Researcher: The target is a Fido domain-containing protein from Streptomyces, possibly a single domain of it: MFGAELYPTLHDKAAALLHSVARNHALIDGNKRTAWLAMRVFLRFNGAGADTAPPPVSVAGPFVEEVAQDLLDVPAIAKRLSDWFPLP

The starting binder is a nanobody, numbered sequentially along its chain: EVQLVESGGGLVQPGGSLRLSCAASGYTGGIILTGWYRQAPGKGREFVAAIVNIGVTIYADSVKGRFTISRDNSKNTVYLQMNSLRAEDTAVYYCAAGDVSEELRDYWGQGTQVTVSS

This is the structural model for those sequences.
Amino acid sequence: MFGAELYPTLHDKAAALLHSVARNHALIDGNKRTAWLAMRVFLRFNGAGADTAPPPVSVAGPFVEEVAQDLLDVPAIAKRLSDWFPLP
Amino acid sequence: EVQLVESGGGLVQPGGSLRLSCAASGYTGGIILTGWYRQAPGKGREFVAAIVNIGVTIYADSVKGRFTISRDNSKNTVYLQMNSLRAEDTAVYYCAAGDVSEELRDYWGQGTQVTVSS
């Protein structure tokens, strides 16, 4: 058990969402794009990344692939997301 | 263009339950995430729960275990089942949806009042 709160920060929650969708075995070819876009929408609703350009597909694609292959844990994912989509 | 209409709010006693509905209409094929947010008087908007089009859910820590978000794809409707309601849950509840058909676009409903009072 990770302390009292499993995903305490906004970017931790976004990372958990991205990880869960990217790793979901119920879908085939759409999981990675769906995971990326759902995470972006979630962060946007919460005000993160409002003034920043998202990373290009050439960067985002390999990142989401690493998430889908379980090569990054949630804290590592959250760190990367906070860099790309900071809170104002 | 997407329109979201919330319903199901009302007055309820502490410990009670309500079920909110968020019906989406218009061009809804690009909706990837639908969520619930709430705003109490004099406070900022607070995330409550969200559901991805494929069913993955996420919750604010303050509502986990008490609230359940779900979706009926055939009705383009997202539900928030609220159990064990407390006074601090009193707020206007807003539905929001993110659409990715062309560019990211956000849609918000007008809100439904939930009041938890003795």

Where does it sit?

Modeller: On a mostly helical target surface, where hydrophobic L17, V21, L37, V41, F42 and F45 lie alongside charged K13, R40 and R44. All structures and outcomes here are model predictions, so experiments might show something different.

Researcher: Is the design with L104→F, in the binder's CDR3, a stronger binder?

Modeller: No, it's predicted to bind about as well. Leucine rests against target R40 and R44. The ring also reaches L37 and V41, but those extra contacts bring no evident gain, so the swap is dropped.

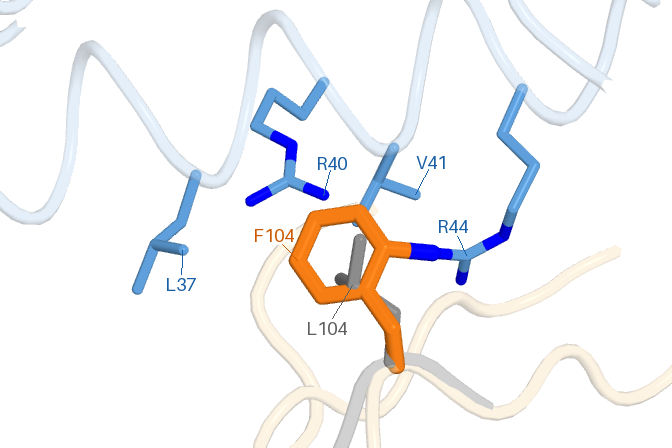
L104→F beside target L37, R40, V41 and R44, with the old side chain gray, the new one orange and target residues blue. Dashes in these pictures mark polar contacts in a single prediction; some don't hold up in repeat predictions, and the text doesn't count them.

Researcher: Does G98→V in CDR3 make it bind better?

Modeller: No, predicted binding is worse. Glycine only grazes target V41 and F45. Valine presses against both, but binder I32 loses target T34 and V41, suggesting that the added bulk displaces its neighbours.

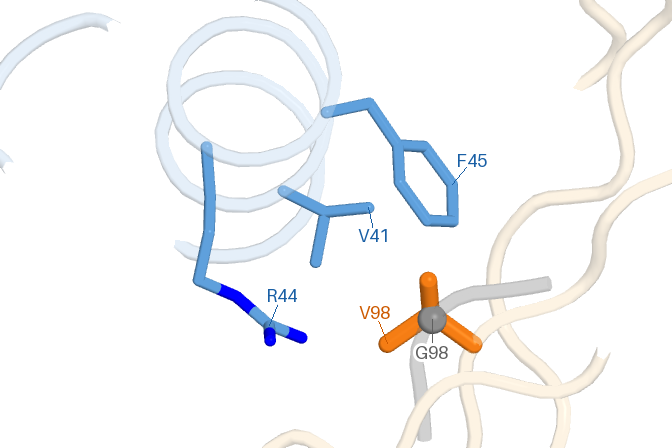
G98→V with target V41, R44 and F45.

Researcher: What is the expected effect of Y59→A in CDR2?

Modeller: Essentially none is expected. Tyrosine just brushes target K13 and alanine makes no lasting contact, so the ring seems dispensable. The starting design remains the best so far.

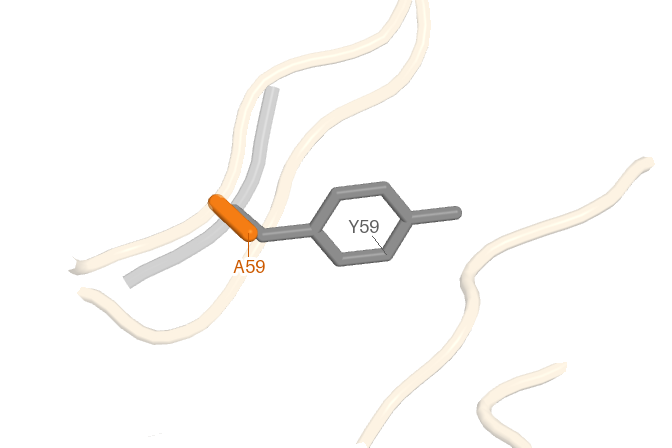
Y59→A, with no target residue close enough to draw.

Researcher: Would I54→V in CDR2, together with L104→I, make a stronger or weaker candidate?

Modeller: Stronger, the prediction suggests, and this becomes the best design so far. Binder I54 lay against target V21, N24 and L27, whereas valine only skims V21 and T34. Binder I104 keeps target R40 and R44, and adds V41 and a backbone hydrogen bond to R44. This design alone can't divide the credit.

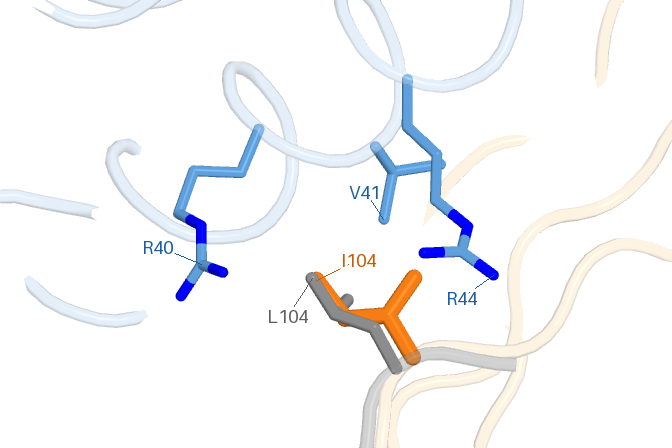
L104→I with target R40, V41 and R44.

Researcher: Is the E102→D design, changed in CDR3, a stronger binder?

Modeller: No, its computed binding is about the same. Neither acid holds a contact with the target, which probably makes its length unimportant. E102 stays.

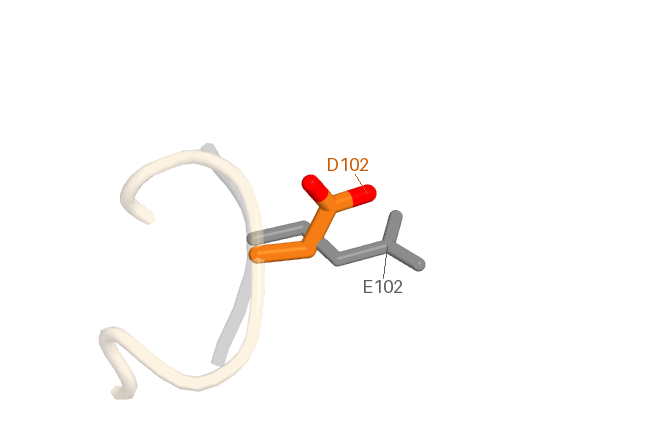
E102→D, with no target residue near enough to show.

Researcher: Does I32→Y in CDR1, with G98→R, improve binding?

Modeller: No, predicted binding is far worse. Binder I32 nestles among target T34, L37, A38 and V41, and G98 lies by V41 and F45. The variant has no reliable placement, so its contacts are unknown. Either large side chain could crowd this mostly hydrophobic surface.

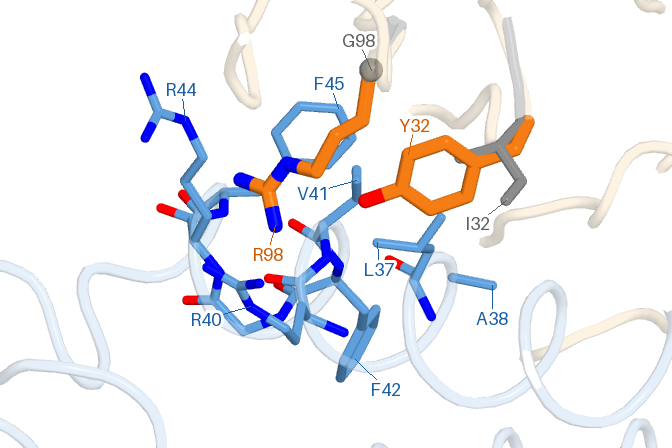
I32→Y and G98→R laid onto the earlier design's pose, near target L37, A38, V41 and F45.

Researcher: What should we expect from G98→M?

Modeller: It's expected to diminish binding greatly. Methionine fills in against target V41 and F45, but binder I32 loses V41, L33 loses F45 and V100 loses L37. With valine also unfavourable, I infer that there is little room for a side chain here.

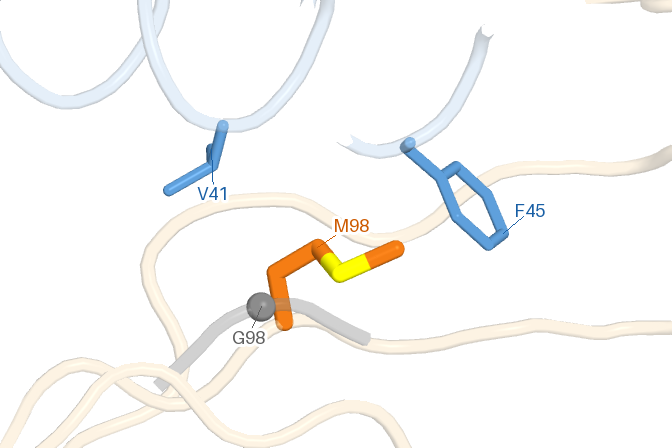
G98→M with target V41 and F45.

Researcher: Would G30→S in CDR1 plus I58→L in CDR2 be stronger or weaker?

Modeller: Stronger, by the prediction, and both swaps carry forward. Binder position 30 has no stable contact either way. At 58, isoleucine meets only target K13 in the preceding best design, while leucine also reaches Y7 and F42. Binder L33 gains target L17, and D61 a hydrogen bond to the backbone of target L6. Leucine's shape is a plausible cause, though it isn't tested alone.

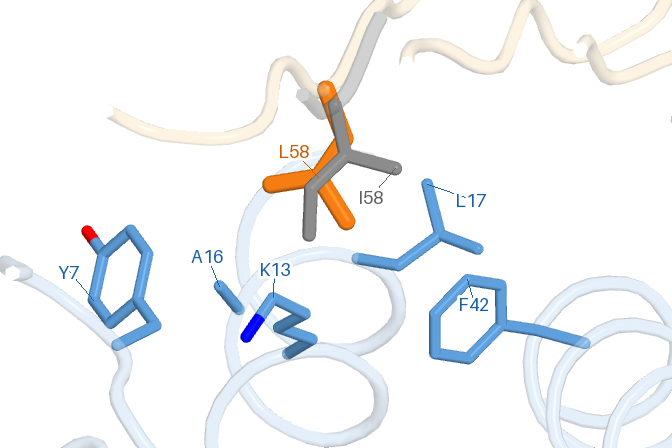
I58→L with target Y7, K13, A16, L17 and F42.

Researcher: Is the design with I104→L a stronger binder?

Modeller: No, it's predicted to be much weaker. Isoleucine's hold on target R40, V41 and R44 shrinks to a glancing touch on R44. The two side chains are the same size, so shape seems to matter: branching near the backbone may seat isoleucine against V41 and the arginines' carbon stems.

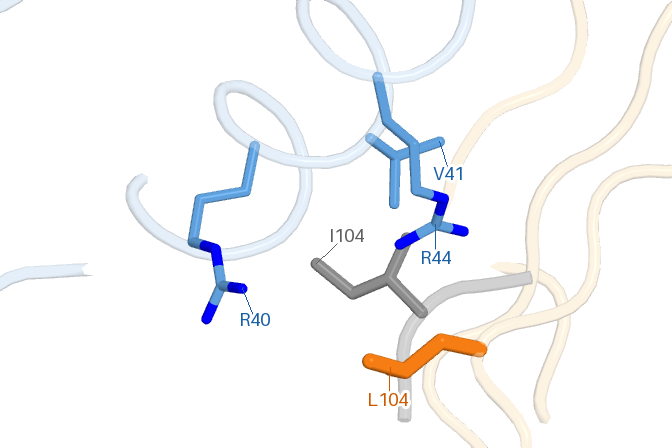
I104→L with target R40, V41 and R44.

Researcher: Does L33→S in CDR1 help binding?

Modeller: No, computed binding falls sharply. Leucine sits among target L17, V41, F42 and F45, and with serine the nanobody has no dependable docked position. A small polar side chain presumably leaves this hydrophobic centre unfilled.

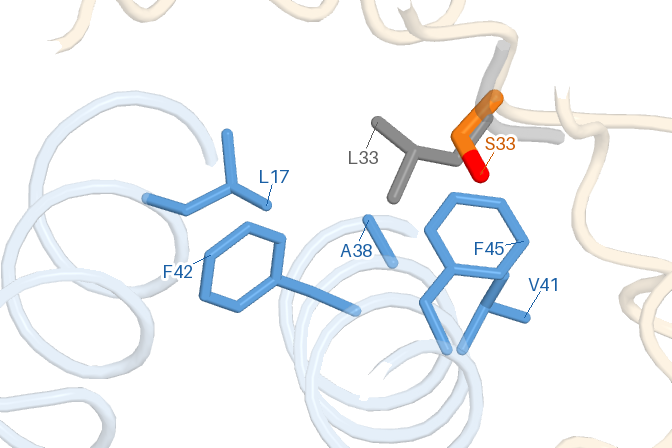
L33→S laid onto the earlier design's pose, with target L17, A38, V41, F42 and F45.

Researcher: What is the expected effect of G35→E in CDR1 with V54→T?

Modeller: Binding is expected to drop a long way. Glycine grazes target F45, and glutamate only grazes F42 and F45, while binder L33 and Y37 both lose F45. Threonine at 54 keeps target L27 but gives up T34. A charge beside those aromatic rings may be costly, but either swap could contribute.

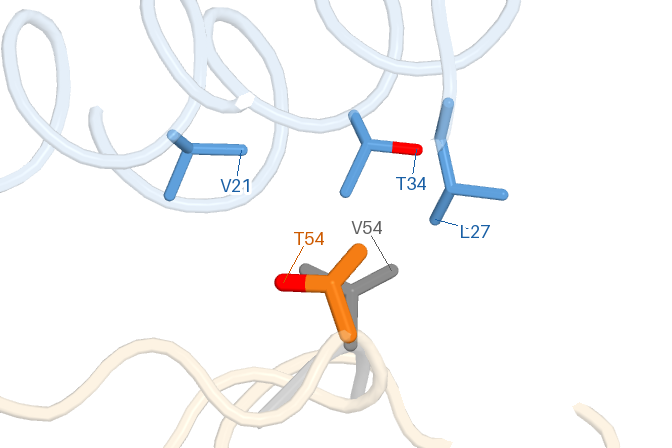
V54→T with target V21, L27 and T34.

Researcher: Would V100→A in CDR3 make a stronger or weaker candidate?

Modeller: Neither; it looks equivalent in the prediction. Both side chains meet target L37, so a methyl group apparently suffices. The best design so far keeps valine.

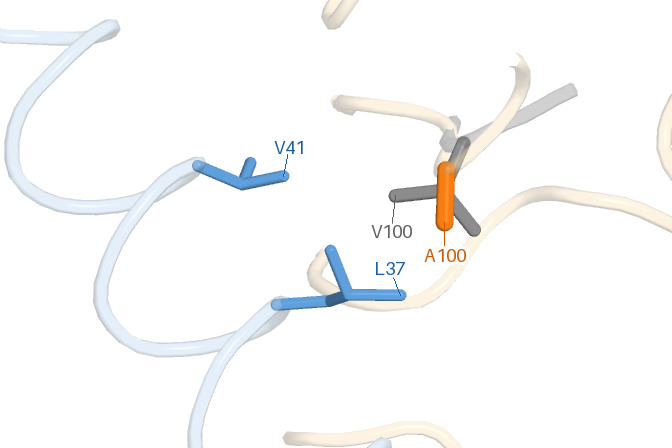
V100→A with target L37 and V41.

Researcher: Is the D106→I design, changed in CDR3, a stronger binder?

Modeller: Yes, it's predicted to be stronger, and becomes the best design so far. Aspartate lies against target R44 and F45, forming a salt bridge with R44. Isoleucine keeps both neighbours without the bridge, and binder I104's backbone hydrogen bond goes too. Covering the ring and the arginine's stem seems worth more than a charge pair that competes with water.

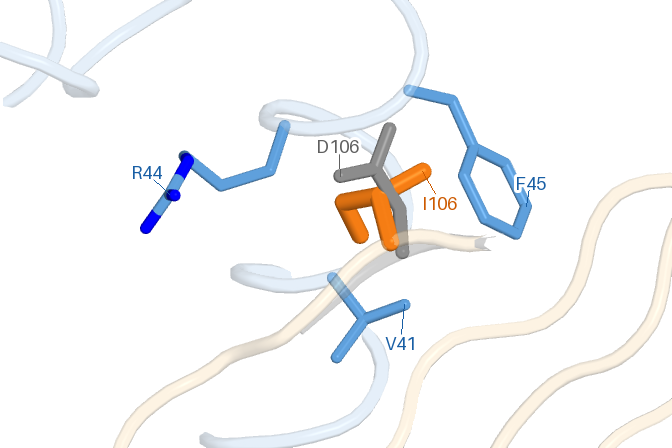
D106→I with target V41, R44 and F45.

Researcher: Does V54→T with I106→L make it bind better?

Modeller: No, modelled binding is worse. Binder position 54 goes from resting on target T34 to skimming V21, N31 and T34. Leucine at 106 retains target R44 and F45, while binder L33 loses L17 and L58 loses Y7. Both designs containing T54 fare poorly, but each includes another swap, so the cause is unresolved.

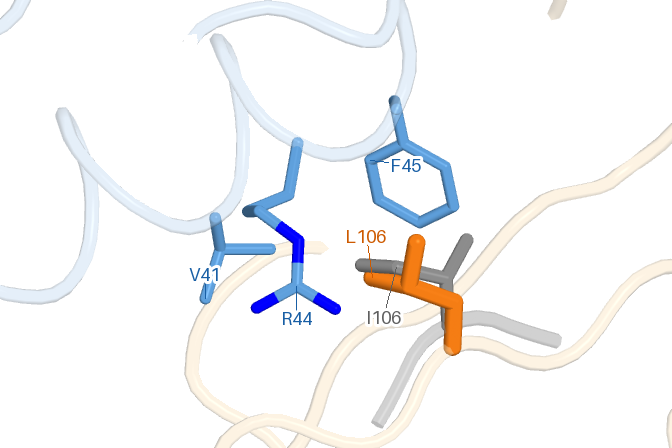
I106→L with target V41, R44 and F45.

Researcher: What should we expect from L58→Q with V100→F?

Modeller: They're expected to weaken binding considerably. Leucine spans target Y7, K13, L17 and F42, whereas glutamine keeps only K13, hydrogen bonding to its backbone. Phenylalanine at 100 meets only target L37, as valine does. Lost hydrophobic cover at 58 is a likely cost, although the ring may also interfere.

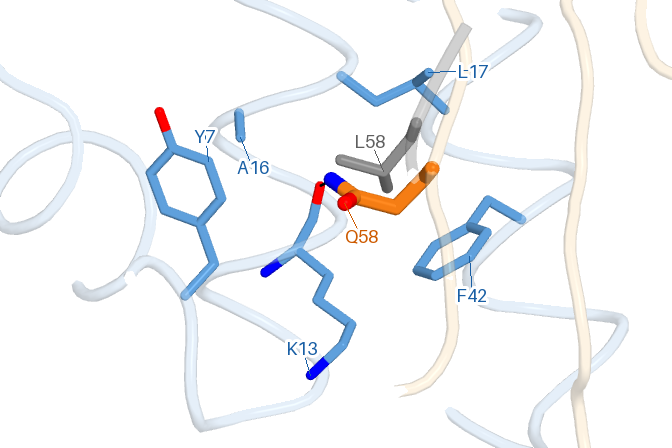
L58→Q with target Y7, K13, A16, L17 and F42.

Researcher: Would V56→S in CDR2 plus A97→W in CDR3 be stronger or weaker?

Modeller: Weaker, according to the prediction. Valine fits against target S20, V21 and N24, which serine scarcely reaches. Tryptophan, like alanine, only brushes target F45. Looser packing at 56 or awkward bulk at 97 could explain it.

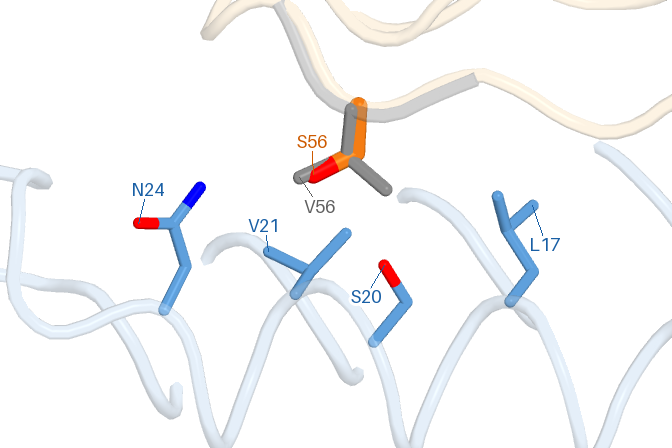
V56→S with target L17, S20, V21 and N24.

Researcher: Is the I106→A design a stronger binder?

Modeller: No, it's predicted to be weaker. Alanine keeps target F45 but loses R44, and the return of binder I104's backbone hydrogen bond doesn't compensate. Isoleucine's advantage therefore seems to involve size as well as removing the charge.

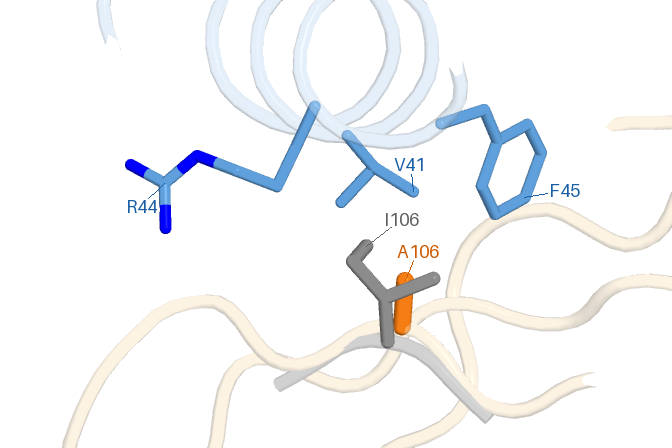
I106→A with target V41, R44 and F45.

Researcher: Which design comes out best overall?

Modeller: The one carrying G30→S, I54→V, I58→L, L104→I and D106→I. Its interface is confidently modelled, and its predicted binding is far better than the start's: EVQLVESGGGLVQPGGSLRLSCAASGYTGSIILTGWYRQAPGKGREFVAAIVNVGVTLYADSVKGRFTISRDNSKNTVYLQMNSLRAEDTAVYYCAAGDVSEEIRIYWGQGTQVTVSS

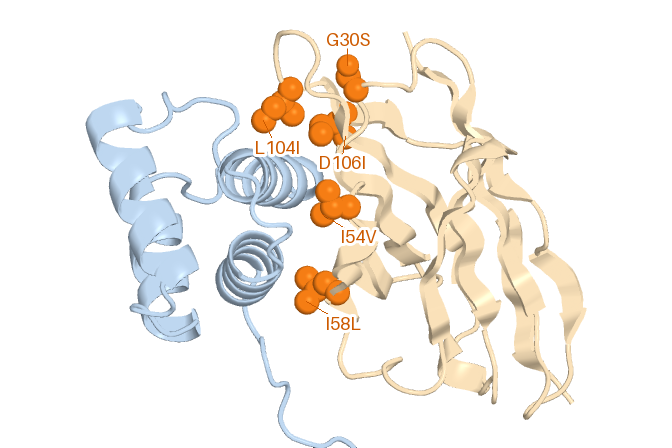
The final complex, with the target pale blue, the binder pale orange and side chains that differ from the start as orange spheres.

Researcher: So what does this target want from a binder?

Modeller: The predictions favor hydrophobic side chains that fit closely. Binder I32 and L33 cover the central target patch around L37, V41, F42 and F45, with framework Y37, F47 and W108 alongside. In CDR2, binder V52, V56 and L58 extend that cover over target V21, L17 and Y7, though their individual contributions aren't isolated. Beside target R44, isoleucine is favored at both binder 104 and 106, even at the price of a salt bridge.

They favor keeping glycine at binder 98 and avoiding a small polar residue at 33, leucine at 104 or alanine at 106. More tentatively, since these come from paired swaps, they argue against polar replacements at 35, 54, 56 and 58 and large rings at 32, 97 and 100. Binder 59, 100 and 102 tolerate the smaller residues tried. Extra contacts at one position are no assurance of better predicted binding, especially when neighbouring residues lose theirs.